Mutations in a nanobody designed against a DUF3786 domain-containing protein

The target was a DUF3786 domain-containing protein from Paeniclostridium sordellii.

Target sequence, possibly a single domain of the protein: IRFLINGIYKNQTNIYLSYKETAGGYVYYSNFKSRTIKPFINRYKDNCDLLKKHMEKIKAEKLDMGDISYKVSFLNEVYVVFILWYGDEEFEAEGNILFDSNINSYFNAEDLAVIPDIILNNLK

Starting nanobody, numbered sequentially along the chain: QVQLQESGGGLVQAGGSLRLSCAASGNTKRVYLMGWYRQAPGKEREFVAAINLDGNTLYADSVKGRFTISRDNAKNTVYLQMNSLKPEDTAVYYCASLDADYWGQGTQVTVSS

Modelled complex:
Amino acid sequence: IRFLINGIYKNQTNIYLSYKETAGGYVYYSNFKSRTIKPFINRYKDNCDLLKKHMEKIKAEKLDMGDISYKVSFLNEVYVVFILWYGDEEFEAEGNILFDSNINSYFNAEDLAVIPDIILNNLK
Amino acid sequence: QVQLQESGGGLVQAGGSLRLSCAASGNTKRVYLMGWYRQAPGKEREFVAAINLDGNTLYADSVKGRFTISRDNAKNTVYLQMNSLKPEDTAVYYCASLDADYWGQGTQVTVSS
């Protein structure tokens, strides 16, 4: 991955950014939502036990964001947070995928979009 | 969902101070990660500062040492203390819930020479 080849890392900040707020991400945000956030919501909105099972299998860290959330370490360099808010009588289920802000200096928007897609494709 | 209301903007002379406030109401499960962005005329929106529920903070380099973000979790309110203001700080300042992508209407800050 280009990040590791360039050889400079920063510590996690625990401040997470939307893809839209990453360098260049605003332009590609609609595509990012369609390929990652939407499939994530659709797959898990009615099956939070499955999300838990899948995330525990890859040893993701449970966070206290939304109704259920997990942080996934990708190559110990990139940290991606998956958040789900359950639906109720007033609101449909929603979700988001965020990145630790330490990646702003390493990645372009296209490279960043690939990482959550890889993670989601490996959740089984 | 979440409504975000900014206040505290205004006109101030260079070197002065302002304190912005952002009150969140509605679904408070969507305000774990709060922040401030700003947009000057003819420029793209830029990050200013963020704070999470645990008190971790992040600042843009252009404001470090001059601006301080803080929050009162009991009131679901986030603050931006802006000191040593410069004309370059002139912008509309937006409060945001970064985890759920909700934005306030913005408050104008104008720093005169």
């Amino acid at each position: 991955i280009r990040f590791l080849i360039n050889g400079i890392y920063k510590n996690q900040t625990n401040i997470y950014l939307s893809y839209k707020e990453t360098a260049g991400g605003y332009v590609y945000y609609s595509n990012f939502k369609s390929r990652t956030i939407k499939p994530f919501i659709n797959r898990y909105k009615d099956n939070c036990d499955l999300l838990k099972k899948h995330m525990e299998k890859i040893k993701a860290e449970k966070l206290d964001m939304g109704d259920i959330s997990y942080k996934v370490s990708f190559l110990n360099e990139v940290y991606v947070v998956f958040i789900l808010w359950y639906g109720d009588e007033e609101f449909e289920a929603e979700g988001n995928i965020l990145f630790d802000s330490n990646i702003n200096s390493y990645f372009n928007a296209e490279d960043l979009a690939v990482i959550p897609d890889i993670i989601l494709n490996n959740l089984k | 969902q979440v409504q975000l209301q900014e206040s505290g903007g205004g006109l101030v002379q260079a070197g002065g101070s302002l304190r912005l406030s952002c009150a969140a109401s509605g679904n408070t499960k969507r305000v774990y990660l709060m922040g401030w962005y700003r947009q000057a005329p003819g420029k793209e929106r830029e990050f200013v500062a963020a704070i999470n529920l645990d008190g971790n903070t992040l600042y843009a380099d252009s404001v470090k040492g001059r601006f301080t973000i803080s929050r009162d979790n009991a009131k679901n309110t986030v603050y931006l203390q802006m000191n040593s203001l410069k004309p370059e700080d002139t912008a509309v300042y937006y409060c945001a819930s970064l985890d759920a992508d909700y934005w306030g209407q913005g408050t104008q800050v104008t720093v005169s020479s």

Every structure and effect described here was predicted by computation, and none came from a binding measurement.

The first design carried L33F in the binder's CDR1, where L33 lay against target residues I15 and Y16. It came out behind the starting sequence in the prediction and was dropped. No reliable binding pose emerged, so the new contacts were unknown, though a rigid ring may have been hard to fit beside this target loop.

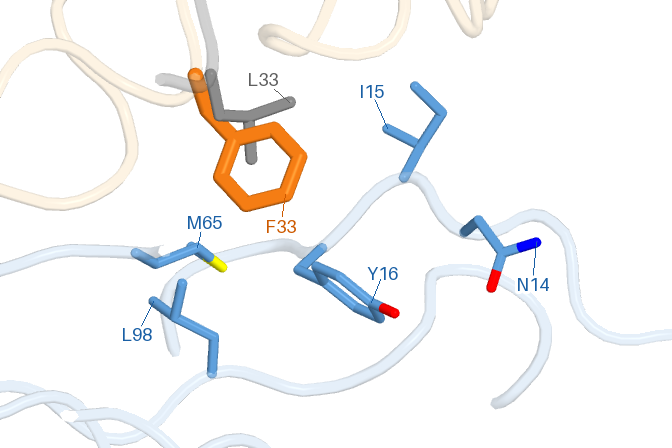
L33F near target N14, I15, Y16, M65 and L98, with the old side chain in gray, the new one in orange and target residues in blue. Only one of the repeated predictions is pictured each time, with dashes for its possible hydrogen bonds; a bond that most other predictions lack is treated as absent in the text.

N52T changed a CDR2 residue that hydrogen-bonded to the backbone of target N14 and touched I15. The mutation was computed to be unfavorable and was not kept. Again the complex could not be modelled with confidence. The shorter, branched threonine might have been unable to reach the backbone as the asparagine amide did.

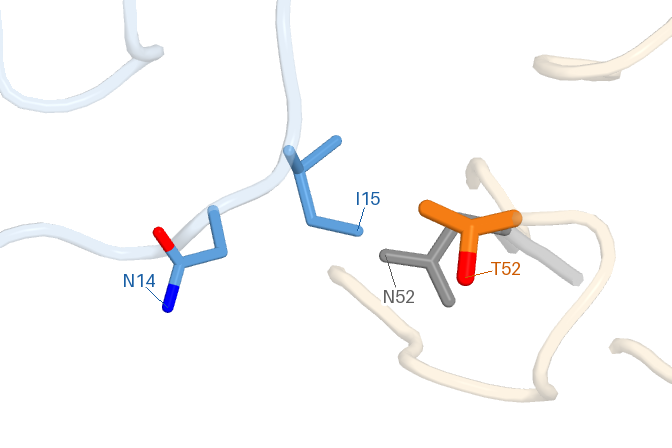
N52T with target N14 and I15.

Also in CDR2, N56 only grazed target T13, N14 and I15 before the mutation N56D. This design came out far ahead in the prediction and became the parent sequence, the basis for further mutations. D56 rested against N14. Aspartate adds a negative charge with little change in shape, but no salt bridge appeared, and the contacts did not explain so large a gain.

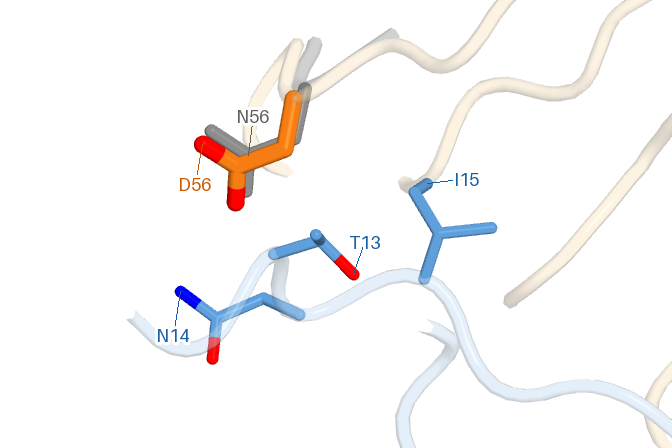
N56D with target T13, N14 and I15.

R30Y replaced a CDR1 arginine that lay on target W85 and formed a salt bridge with E94, both strand residues. The change was computed to be favorable and joined N56D in the parent sequence. Y30 contacted both residues and hydrogen-bonded to E94. Elsewhere in the binder, D99 gained contact with W85 and Y102 formed a hydrogen bond to E94. Tyrosine probably suited the site by offering a ring to the tryptophan and a hydroxyl to the glutamate.

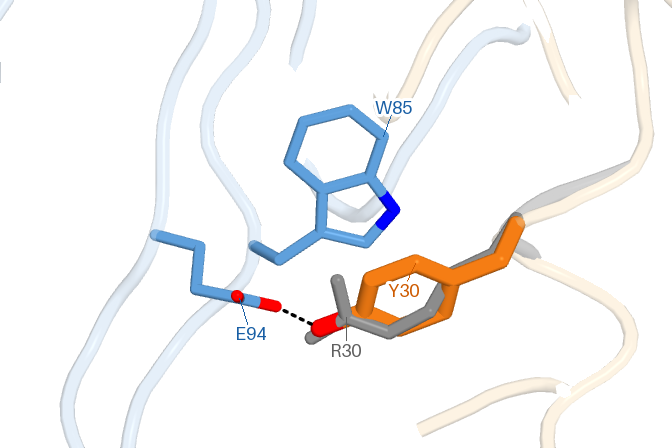
R30Y with target W85 and E94.

In CDR3, D99 touched target M65 and W85, and its backbone hydrogen-bonded to N96. With D99I, the design fell far behind in the prediction, and the aspartate stayed. I99 kept those interactions and also reached I83 and L98 of the target. Extra hydrophobic contact would ordinarily seem helpful, so the contacts left the loss unexplained. Aspartate may have supported the shape of the binder's loop.

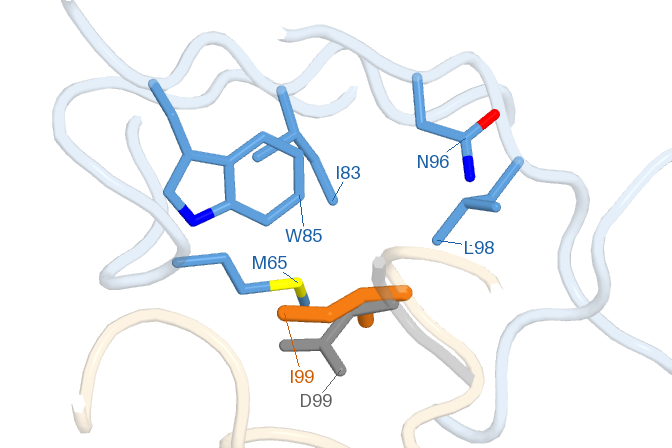
D99I with target M65, I83, W85, N96 and L98.

L58E put a charge at a CDR2 position where leucine leaned on target I15. It was computed to be unfavorable and was discarded. E58 touched T13 as well as I15, while binder D99 lost its contact with W85. The carboxylate found no charged partner and was probably a poorer neighbor for isoleucine than leucine had been.

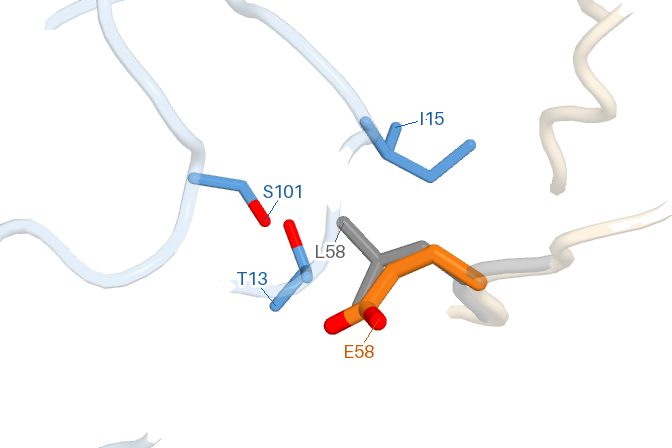
L58E with target T13, I15 and S101.

The next design tested L33Q, at the CDR1 leucine beside target I15 and Y16. The prediction put it ahead, and the parent sequence now held R30Y, L33Q and N56D. Q33 hydrogen-bonded to the backbone of Y16 and lay against Y16 and M65. A like-charge approach between binder R45 and target K20 also disappeared. A slender, flexible side chain with an amide tip plausibly satisfied a backbone group that leucine could only cover.

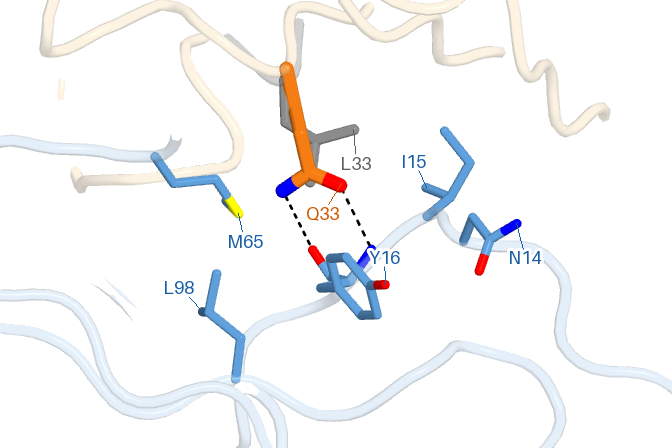
L33Q with target N14, I15, Y16, M65 and L98.

Binder L98, in CDR3, sat against target L17 and was exchanged for its isomer in L98I. The computed effect was neutral, so leucine was retained. I98 still touched L17, and binder Y102 gained packing contact with E94. Either aliphatic shape seemed adequate here.

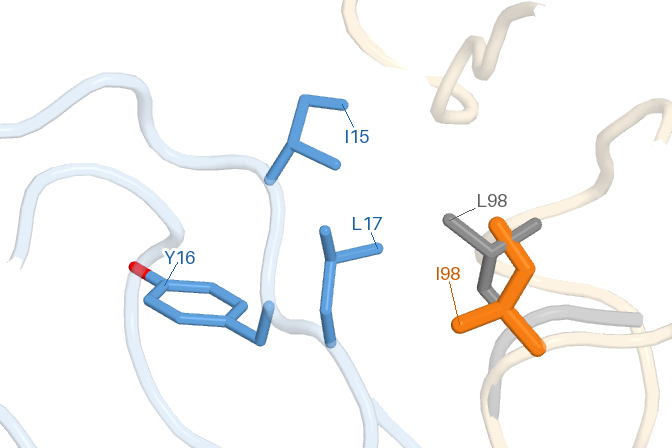
L98I with target I15, Y16 and L17.

D99I was then tried in the parent sequence containing Q33, where D99 still met target M65 and W85 and made its backbone hydrogen bond to N96. The design came out behind in the prediction and was set aside. Isoleucine again preserved these interactions and added target I83 and L98, while binder Q33 traded contact with M65 for I15. Seeing a loss in both backgrounds suggested that this position did not reward a larger hydrophobic surface.

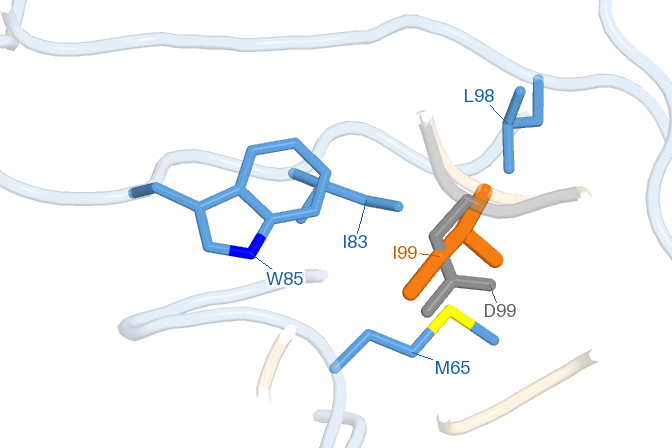
D99I with target M65, I83, W85 and L98.

D101W altered the CDR3 aspartate that formed a salt bridge with K20 on a target helix. The design finished about level with the parent sequence in the prediction and was not adopted. W101 spread over S18, K20 and E21, and the binder's framework residue Y37 gained a hydrogen bond to E21. These interactions may have offset the missing charge pair, or that pair may have contributed little.

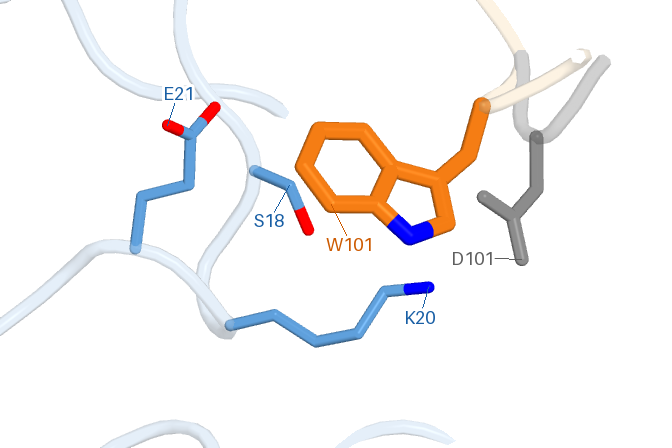
D101W with target S18, K20 and E21.

D101N swapped the same salt-bridging partner of target K20 for a neutral amide. This too made no appreciable computed difference, and D101 remained. N101 hydrogen-bonded to K20. Together with the tryptophan result, this suggested that a negative charge was dispensable here.

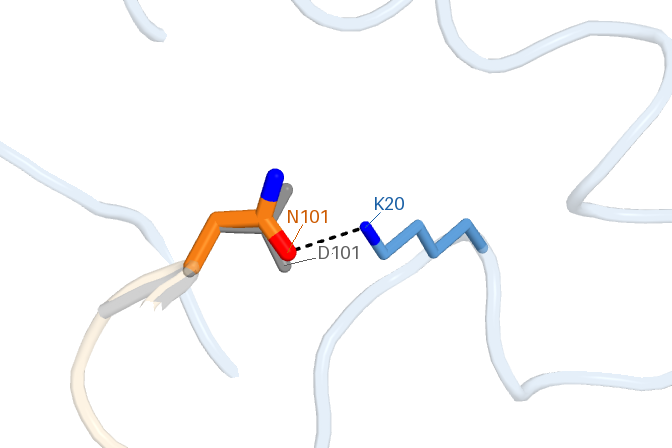
D101N with target K20.

Q33W replaced the CDR1 glutamine that bonded to the backbone of target Y16 and touched Y16 and M65. It was computed to be strongly unfavorable and was rejected. W33 only brushed N14, Y16 and M65, with no hydrogen bond. Binder N52 lost both its bond to the N14 backbone and its contact with I15, and binder K29 came away from G66. The bulky indole probably kept the neighboring binder residues from settling onto the target.

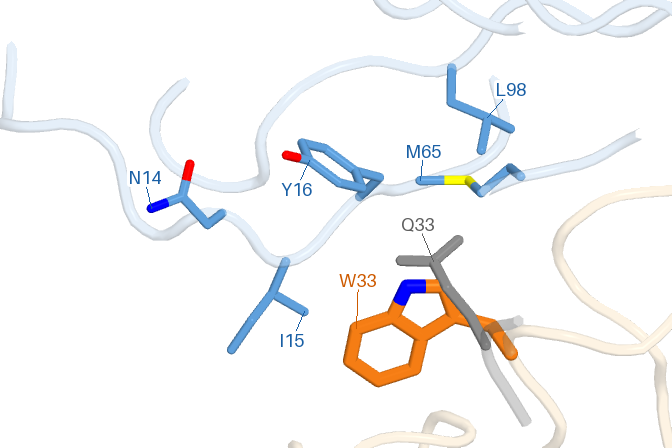
Q33W with target N14, I15, Y16, M65 and L98.

D99L returned to the CDR3 aspartate next to target M65, W85 and N96. In the prediction it came out behind, leaving the parent sequence unchanged. Like isoleucine, L99 kept the backbone hydrogen bond and added target I83 and L98, and binder Q33 again shifted from M65 to I15. Isoleucine's particular branching was therefore unlikely to be the whole problem. The common factor seemed to be replacing a small charged residue with a larger nonpolar one.

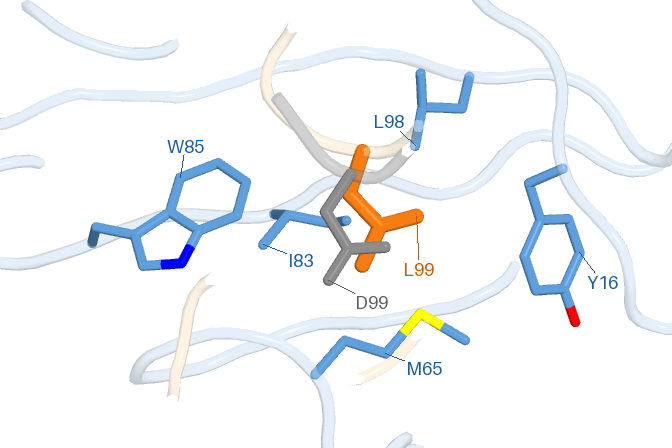
D99L with target Y16, M65, I83, W85 and L98.

Y32F removed the hydroxyl from a CDR1 tyrosine lying against D64 and M65 in a target loop. The prediction was essentially unchanged, and tyrosine was kept. F32 touched the same residues, implying that the ring supplied the useful contact.

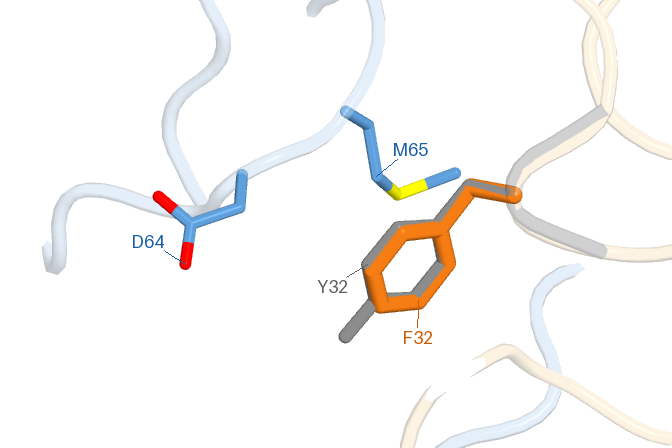
Y32F with target D64 and M65.

With Q33Y, a tyrosine took the place of the glutamine that contacted target M65 and bonded to the Y16 backbone. This design came out far behind in the prediction and was not carried forward. Y33 touched I15, Y16 and M65 but hydrogen-bonded to the backbone of N14 instead. Binder N52 lost its own bond to that backbone and its contact with I15, binder D56 left N14, and binder D101 came near the like charge of target E21. As with tryptophan, a large ring appeared to displace CDR2, a reading also compatible with the phenylalanine result.

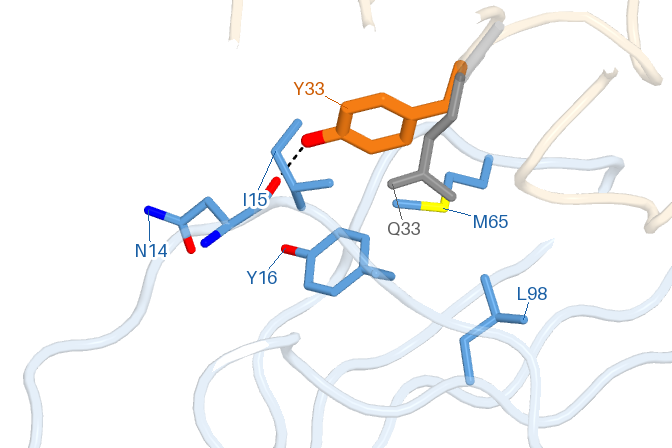
Q33Y with target N14, I15, Y16, M65 and L98.

D56N restored the original residue at the CDR2 position adjoining target N14. Its computed effect was negligible, and D56 stayed in the parent sequence. N56 contacted both N14 and I15. The large earlier gain from aspartate was thus not mirrored once Y30 and Q33 were present. That gain may have depended on the background or partly reflected variability in the prediction.

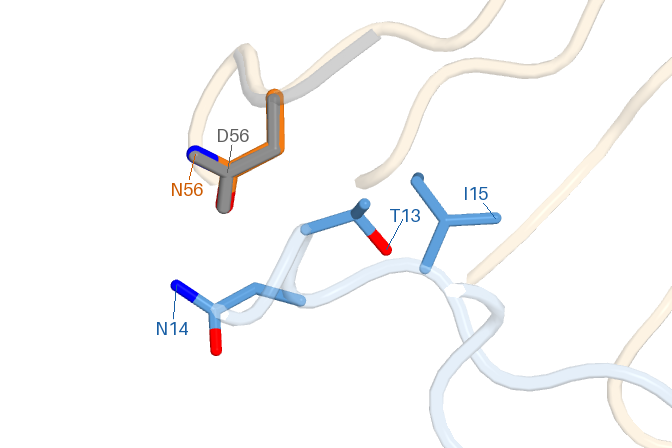
D56N with target T13, N14 and I15.

K29S shortened a CDR1 lysine that touched target G66, formed a salt bridge with D67 and hydrogen-bonded through its backbone to W85. The design came out roughly even in the prediction, so lysine remained. S29 lost the salt bridge, kept the other interactions and added a side-chain hydrogen bond to W85. The new bond may have compensated, or the backbone interaction may have mattered more than either side chain.

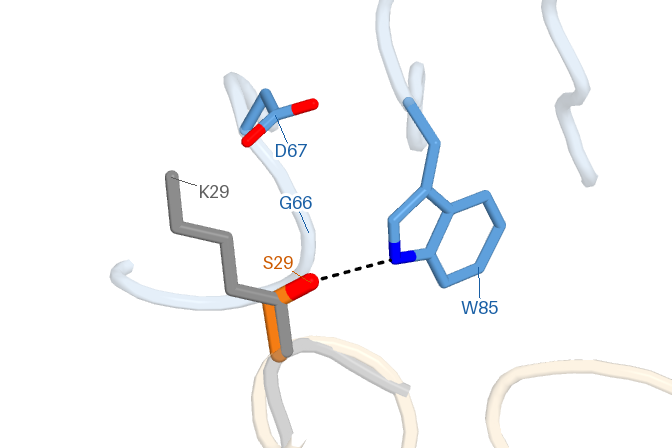
K29S with target G66, D67 and W85.

A50R placed a long, charged side chain at a CDR2 position where alanine made only faint contact with target I15. The mutation was computed to be highly unfavorable and was left out. R50 lay against I15, hydrogen-bonded to the Y16 backbone and formed a salt bridge with E21, which also gained a hydrogen bond from binder Y37. However, binder Y32 lost contact with D64, Q33 with M65, and N52 with I15. Making room for arginine probably disturbed the surrounding fit more than its new bonds could repay.

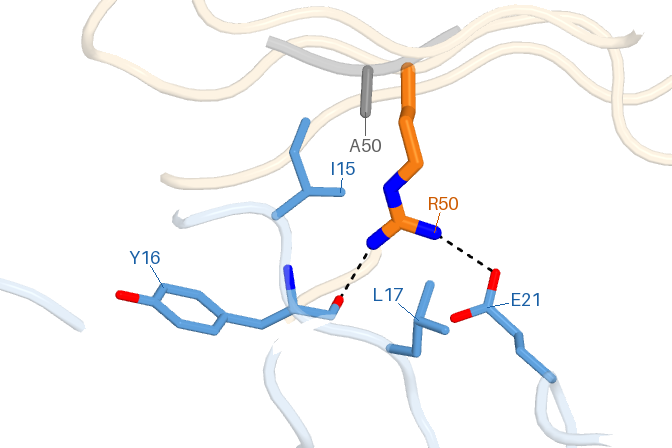
A50R with target I15, Y16, L17 and E21.

The best design overall carried R30Y, L33Q and N56D. It came out far ahead of the starting nanobody in the prediction, with a confidently modelled interface.

Final sequence: QVQLQESGGGLVQAGGSLRLSCAASGNTKYVYQMGWYRQAPGKEREFVAAINLDGDTLYADSVKGRFTISRDNAKNTVYLQMNSLKPEDTAVYYCASLDADYWGQGTQVTVSS

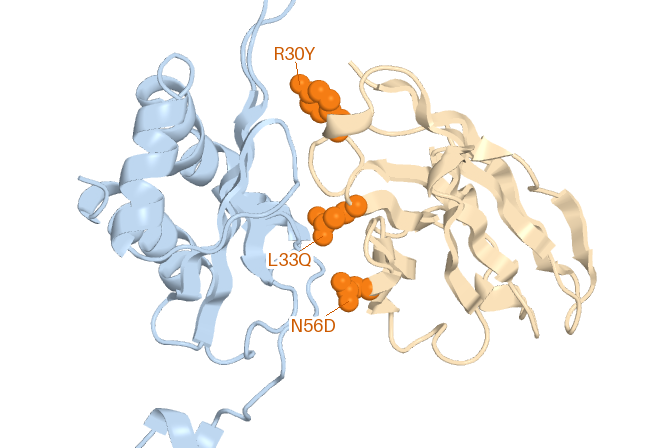
The final complex, with the target in pale blue, the binder in pale orange and side chains that differ from the start as orange spheres.

Against this target, the predictions favored a close fit along the N14 to Y16 loop, with binder amides Q33 and N52 bonding to its backbone, a small residue at 50 and leucine at 58 beside I15. Aspartate at 56 helped early, though asparagine later served about equally. At target W85 and E94, they favored tyrosine at binder position 30 for its combination of ring and hydroxyl, with aspartate retained at 99 near M65 and W85.

Other binder positions were more permissive in the predictions. Tyrosine or phenylalanine served at 32, leucine or isoleucine at 98, and the salt bridges from 29 and 101 could each be exchanged for other interactions. The changes to avoid were aromatic rings at 33, arginine at 50, threonine at 52, glutamate at 58, and leucine or isoleucine at 99. Several of these added contacts of their own, but the predictions generally favored preserving the fit of the neighboring residues.